# Nanobody substitutions at the KorC interface

The target was the bacterial KorC protein: MSEANIRLECLRPANDGWEQPTGEEVREALKAAGFTGGQAAKALGLGAKGDRTVRRWIGGDSAIPYAAWALLCDFGNLGQIWKKD

The starting nanobody, numbered sequentially along its chain, was: DVQLVESGGGLVQPGGSLRLSCAASGFTFSSRIMGWFRQAPGKEREFIGAINTKGTVTYYAVSEKGRFTISRDNSKNTLYLQMNSLRPEDTAVYYCAADKGGRLSDRASGYRYWGQGTLVTVSS

The predicted pose of the binder on its target:
């Protein structure tokens, strides 16, 4: 049994009540996608130093951009969060 | 023709358990996020929870606090709601629903197909 540790507010369209995920929520989305940080960096197309970028999101040192978060959610089967009702 | 048919409702004592089923046909069940809602008399339809297409991730309204479990069996095109520790406040018509386009929503407006509902009555 799996329960998401990601708030529903993080799964909303960008201009319709979206809340910035915490580093822990980014970690949960990586787990749902089955990604290491390096694999996420590759899948998200982050380029050089992409694994450092992912580590900073997880650590809370920087905020994950909406587009990266939305794609990560799709990889994790959390839905295509950018779609409107 | 799309159909969602809930079953398993009935009368149950407080503290009891009940398992609801939702049989789906007429669409690709495994490609849809599915949700459960309920509506008590005189109240607005209330989100209970949702489950992703693979059945690996579930979301619940905060009010359910671990009493309800959503699952799905894509090989049988069936969605389930296990309800434990039932209270009179859980008395409602329970509905299953299929999403519009691949986004989780806690609002009824995010769901395209709806079942007719099954009545759950919790009474001593």

All structures and binding outcomes here were predicted from models of the two proteins together, and none was measured.

## 1. G101Q

G101Q, in the binder's CDR3 loop, was expected to leave affinity about the same. Gly101 had hydrogen-bonded through its backbone to target Lys83, whereas glutamine rested against that residue. One modest contact seemed to replace another, and the starting design remained the running best.

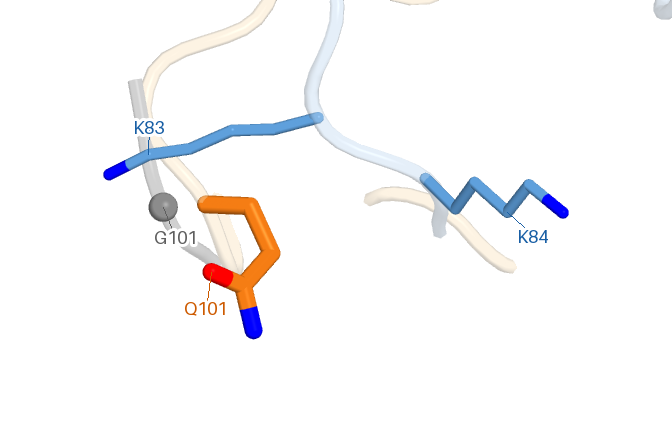
G101Q beside target Lys83 and Lys84, with the old residue in gray, the new one in orange and target residues in blue. The close-ups each come from a single predicted structure, whose polar contacts are dashed; only those that persist from model to model count as bonds in the text.

## 2. Y59A

Predicted affinity hardly changed with Y59A in CDR2, and the substitution was not kept. Tyr59 had lain against target Ala4, Leu8 and Leu11, of which alanine reached only Leu8. Binder Phe47 and Leu104 gained contacts with target Leu8 and Leu11, respectively, perhaps making up for the missing ring.

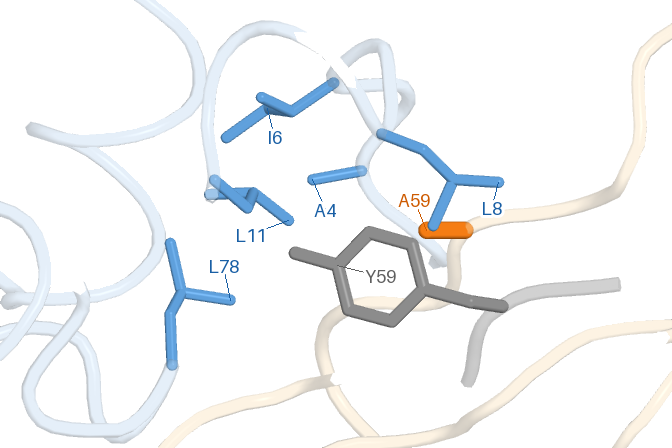
Y59A with target Ala4, Ile6, Leu8, Leu11 and Leu78.

## 3. S105Y

The CDR3 substitution S105Y was expected to reduce affinity greatly. Ser105 had only grazed target Asp85. A bulky ring may not have fitted there, but the mutant could not be placed on KorC with confidence, so no contacts explained the loss. Serine stayed.

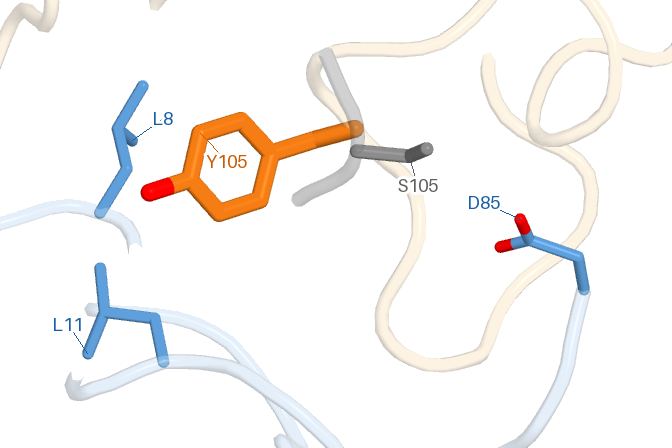
S105Y laid onto the earlier design's pose, near target Leu8, Leu11 and Asp85.

## 4. L104F

L104F, also in CDR3, was expected to enhance affinity, and this mutant became the running best. Leucine had scarcely reached target Leu8 and Leu11, while phenylalanine settled against target Leu8 and Leu78. The larger nonpolar side chain probably covered these leucines better, outweighing the loss of the hydrogen bond from binder Gly101 to target Lys83.

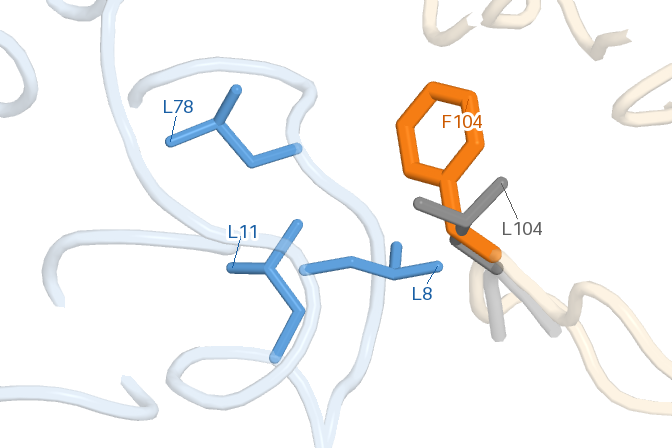
L104F among target Leu8, Leu11 and Leu78.

## 5. T58A and G101H

Together, T58A and G101H were predicted to enhance affinity, and both were carried forward with Phe104. In CDR2, Thr58 had contacted target Met1, while alanine just brushed target Glu3. Gly101 had made only glancing contact with target Gln80 and Lys83, whereas histidine hydrogen-bonded to the backbone of target Lys84 and lay against Asp85.

Binder Asn52 and Lys54 also gained hydrogen bonds to target Asn77. The added polar contacts may have helped, but neither substitution could be credited alone.

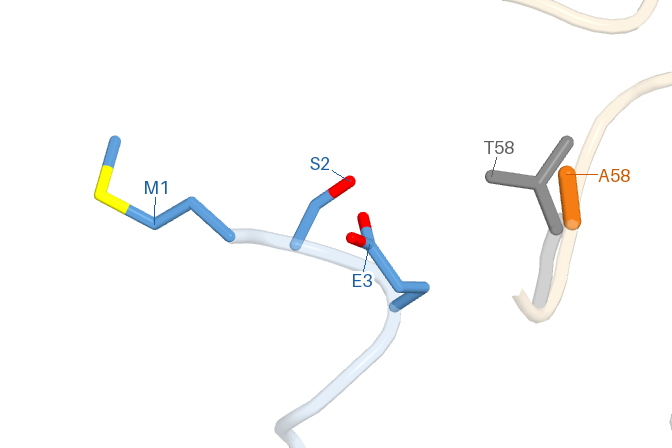
T58A beside target Met1, Ser2 and Glu3.

## 6. V57Y

V57Y in CDR2 was expected to enhance affinity greatly, giving a new running best. Valine had touched only target Leu78. Tyrosine kept that contact, extended to target Ile6 and Ala32, and hydrogen-bonded to the Ile6 backbone. A ring tipped with a hydroxyl plausibly suited this mix of nonpolar side chains and accessible backbone.

The binder also shifted. Its Thr56 now lay against target Ala32 and bonded to that residue's backbone, and its Asn52 bonded to the backbone of target Gly76. In exchange, binder Asn52 and Lys54 gave up their hydrogen bonds to target Asn77.

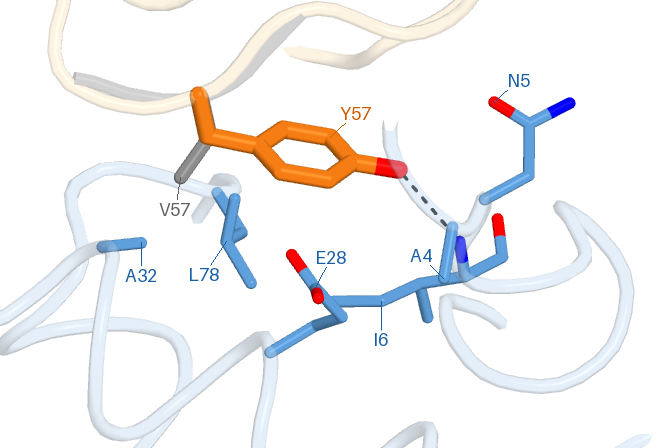
V57Y with the old binder laid onto the new pose, near target Ile6, Ala32 and Leu78.

## 7. F104V

A large reduction in affinity was predicted for F104V, so phenylalanine stayed. In the running best, its ring spanned target Leu11 and Leu78, but the shorter valine met only Leu8. The binder moved, losing the links from its Asn52 and Thr56 to target Gly76 and Ala32. Together with the earlier leucine, this suggested that position 104 needed reach as well as hydrophobicity.

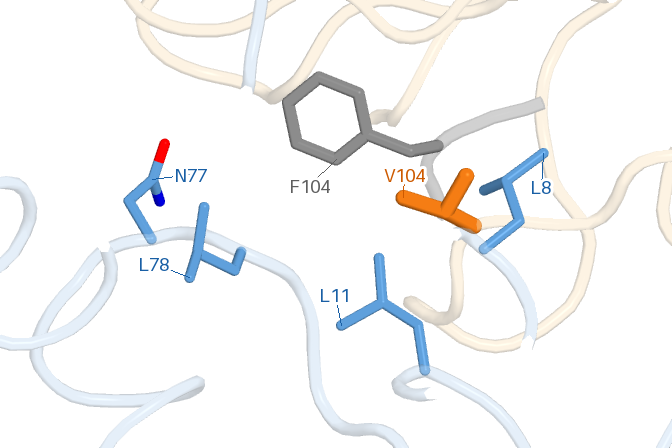
F104V with target Leu8, Leu11, Asn77 and Leu78.

## 8. Y57H and A58K

Combining Y57H with A58K was expected to reduce affinity sharply, and neither was kept. Histidine still touched target Ala32 and Leu78 but lost both the packing and the hydrogen bond at Ile6. Lys58 lay along target Glu3, whereas alanine had skimmed Asn5. The binder shifted, and its Asn52 and Lys54 bonded to target Asn77 again. Histidine may have been too short to reach Ile6, though its effect could not be separated from lysine's.

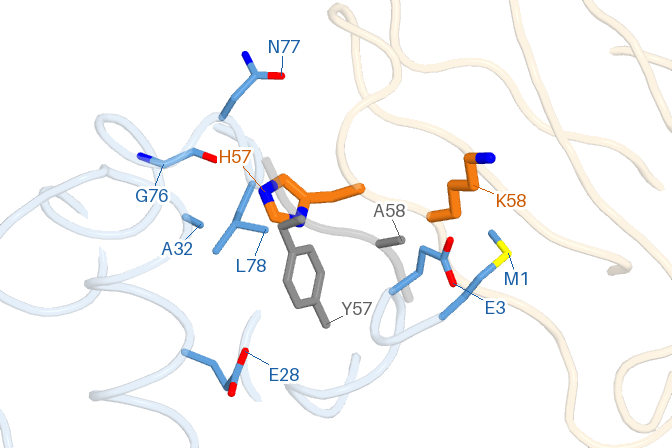
Y57H and A58K near target Glu3, Ala32 and Leu78.

## 9. Y57V and G102L

The mutant carrying Y57V and G102L had reduced predicted affinity and was set aside. Valine contacted target Ala4 and Leu78, giving up Ile6 and Ala32, and the pose changed. Gly102 had lightly touched target Gly79, while leucine leaned on target Gln80 and shared a backbone hydrogen bond with it. Binder Ala58 gained a similar bond with target Ala4. These additions apparently did not repay the lost contacts.

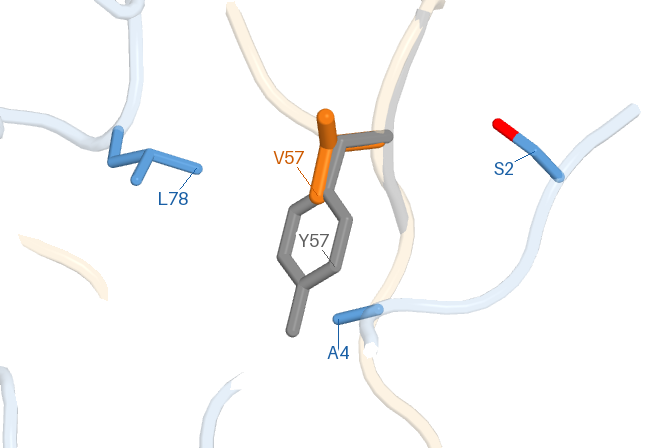
Y57V with the old binder laid onto the new pose, beside target Ser2, Ala4 and Leu78.

## 10. H101Y

H101Y was expected to make little difference to affinity. Histidine and tyrosine each rested against target Asp85, suggesting that either ring could supply this contact and that the extra size added little. The running best kept His101.

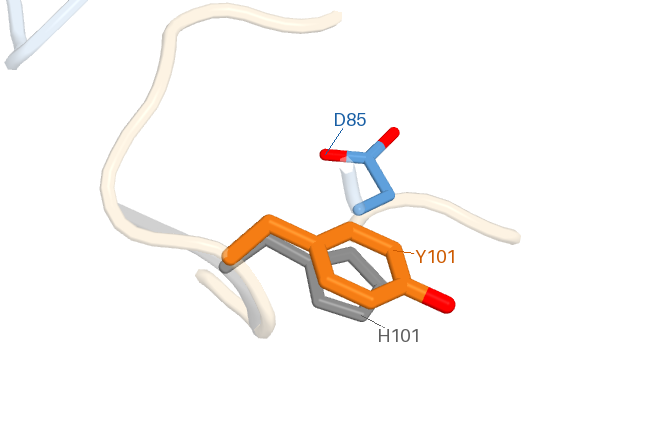
H101Y next to target Asp85.

## 11. Y59I

Y59I was predicted to reduce affinity, and tyrosine was retained. Tyr59 had contacted target Asn5 and Leu8, but isoleucine held only Leu8. The binder shifted, and its Asn52 and Thr56 let go of target Gly76 and Ala32. Since alanine had been tolerated here in the starting design, the ring may have mattered mainly in the pose adopted with Tyr57.

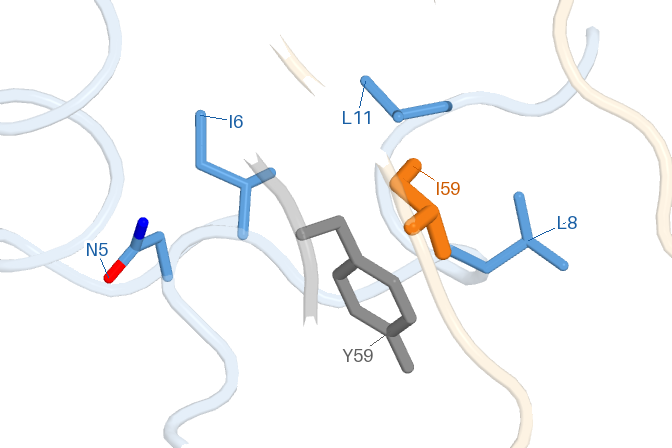
Y59I with target Asn5, Ile6, Leu8 and Leu11.

## 12. Y57F

Y57F, which removed only a hydroxyl, was expected to reduce affinity greatly and was dropped. Phenylalanine could not make the hydrogen bond to target Ile6, and it also lost the packing on Ile6 and Ala32, keeping just Leu78. Binder Asn52 and Thr56 lost their bonds to target Gly76 and Ala32 too. The hydroxyl therefore seemed to anchor the ring and, through it, the surrounding loop.

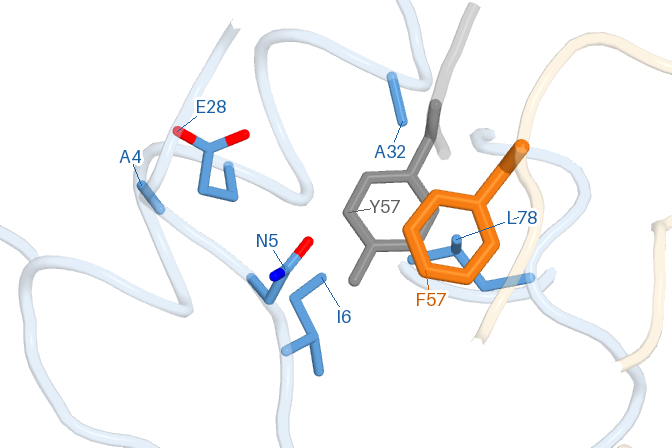
Y57F among target Ile6, Glu28, Ala32 and Leu78.

## 13. T56Y

With T56Y in CDR2, expected affinity fell steeply, so threonine stayed. Tyrosine preserved threonine's contacts with target Ala32 and added hydrogen bonds to target Asn77 and the Gly76 backbone. However, the binder's neighboring Tyr57 no longer nestled against target Ile6 and Ala32. A second large ring probably displaced the first, costing more than the new bonds returned.

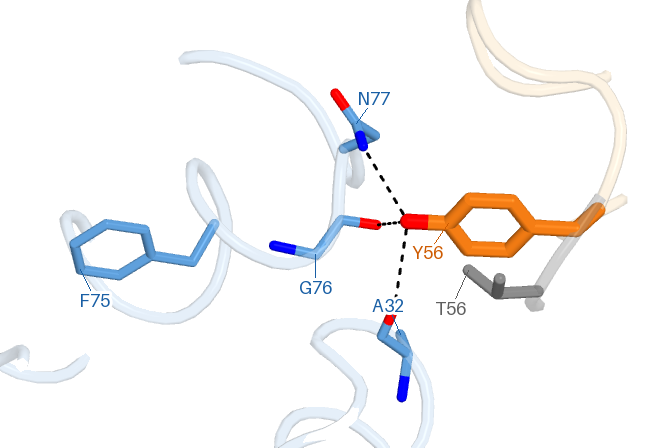
T56Y beside target Ala32, Phe75, Gly76 and Asn77.

## 14. N52T and G102L

The pair N52T and G102L was expected to reduce affinity substantially, leaving the running best unchanged. Threonine stayed against target Asn77 but lacked asparagine's bond to the Gly76 backbone. Leu102 again engaged target Gln80, where glycine had only skimmed Gly79. Binder Thr56 and Tyr57 lost their hydrogen bonds to target Ala32 and Ile6. This suggested that the CDR2 bonds depended on one another, although neither substitution was tested alone.

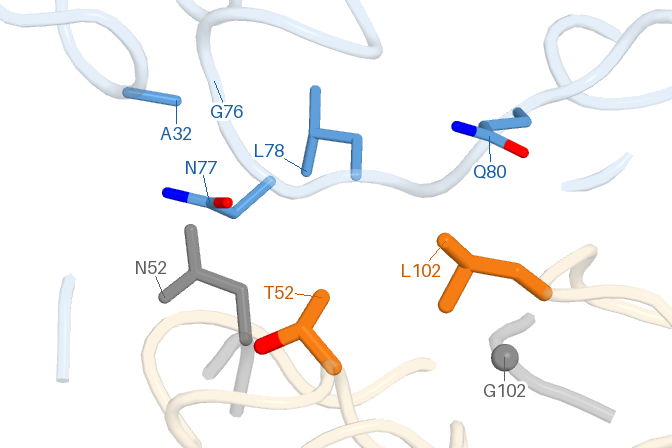
N52T and G102L with target Ala32, Gly76, Asn77 and Gln80.

## 15. Y57L and R103Y

For Y57L with R103Y, the prediction was a large reduction in affinity, and both were discarded. In a shifted pose, leucine touched target Ser2, Ala4 and Leu78 but missed Ile6 and Ala32. In CDR3, Arg103 had formed a salt bridge with target Asp85 and a hydrogen bond to the Lys83 backbone. Uncharged tyrosine exchanged these for contacts with target Pro13, Gln80 and Ile81. Either set of losses could have contributed.

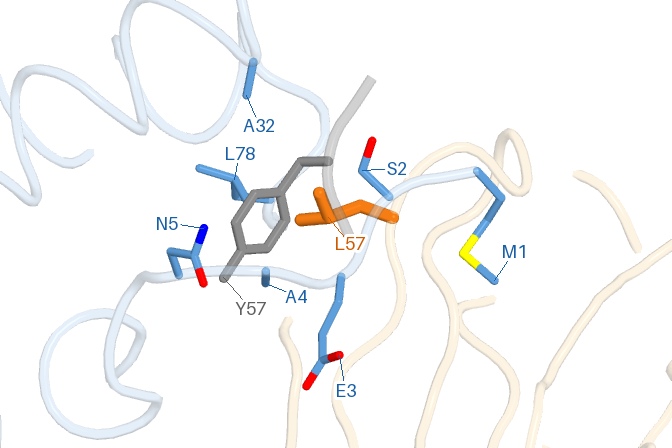
Y57L near target Ser2, Ala4, Ala32 and Leu78.

## 16. Y57R

Y57R was expected to reduce affinity by a wide margin and was not adopted. Arginine formed a salt bridge with target Glu28 and still touched Leu78, but it lost Ile6 and Ala32. As the binder moved, its Asn52 switched from bonding with target Gly76 to bonding with Asn77. A new charge pair apparently could not replace tyrosine's fit.

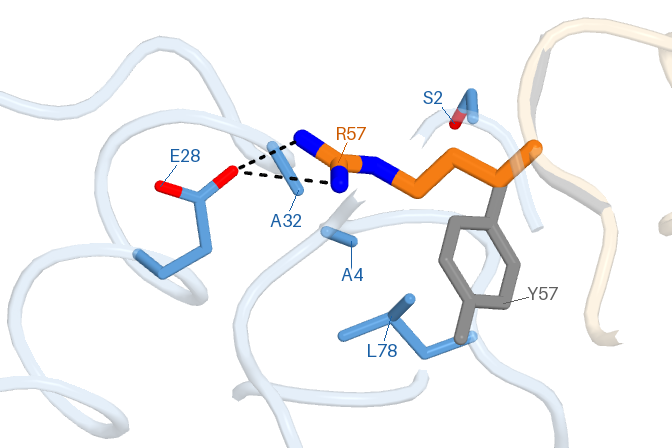
Y57R with the old binder laid onto the new pose, near target Glu28, Ala32 and Leu78.

## 17. Y57V and H101Y

Y57V combined with H101Y was predicted to reduce affinity greatly, and the running best stood. Valine again contacted target Ala4 and Leu78 without reaching Ile6 or Ala32, while Tyr101 lay against target Asp85 as histidine had. Because H101Y alone had changed little, Y57V was the likely cause.

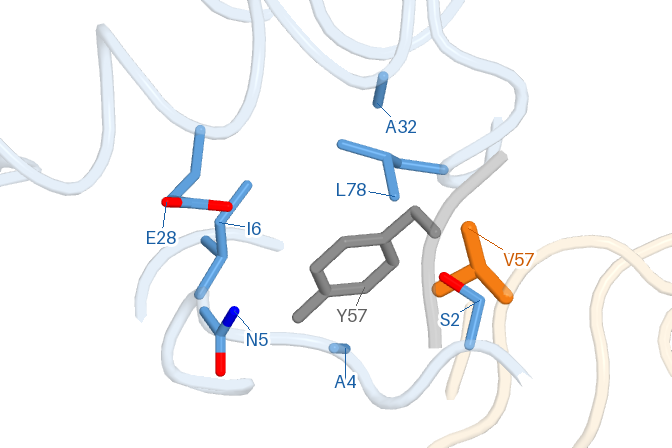
Y57V among target Ala4, Ile6, Ala32 and Leu78.

## The overall best and what KorC wants from a binder

The overall best was mutant 6: DVQLVESGGGLVQPGGSLRLSCAASGFTFSSRIMGWFRQAPGKEREFIGAINTKGTYAYYAVSEKGRFTISRDNSKNTLYLQMNSLRPEDTAVYYCAADKHGRFSDRASGYRYWGQGTLVTVSS

It carried V57Y, T58A, G101H and L104F, which together were expected to enhance affinity greatly over the start. Its interface was modeled with confidence.

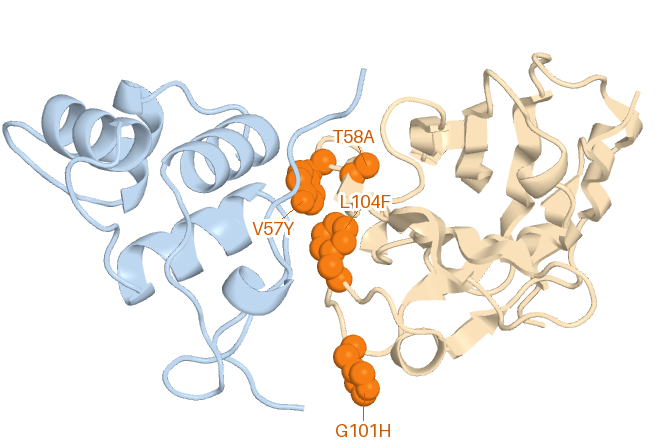
The final complex, with KorC in pale blue, the binder in pale orange and the side chains that differ from the start as orange spheres.

Above all, the predictions favored tyrosine at binder position 57, lying against target Ile6, Ala32 and Leu78 and hydrogen-bonding to the Ile6 backbone. Around it, they favored the compact polar residues Asn52 and Thr56, bonded to the backbones of target Gly76 and Ala32, and Tyr59 against target Asn5 and Leu8.

In CDR3, they favored a large nonpolar ring, Phe104, across target Leu11 and Leu78, and the positive Arg103 opposite target Asp85. The evidence for Asn52 and Arg103 came only from double mutants. Histidine and tyrosine served about equally at binder position 101, and the separate value of Ala58 was unresolved.

The predictions argued against replacing Tyr57, even with phenylalanine, against shrinking residue 104, and against a bulky tyrosine at 56 or 105. Every mutant that disturbed the CDR2 contacts with target Ile6, Ala32 and Gly76 had lower predicted affinity, whatever hydrogen bonds or salt bridges it gained.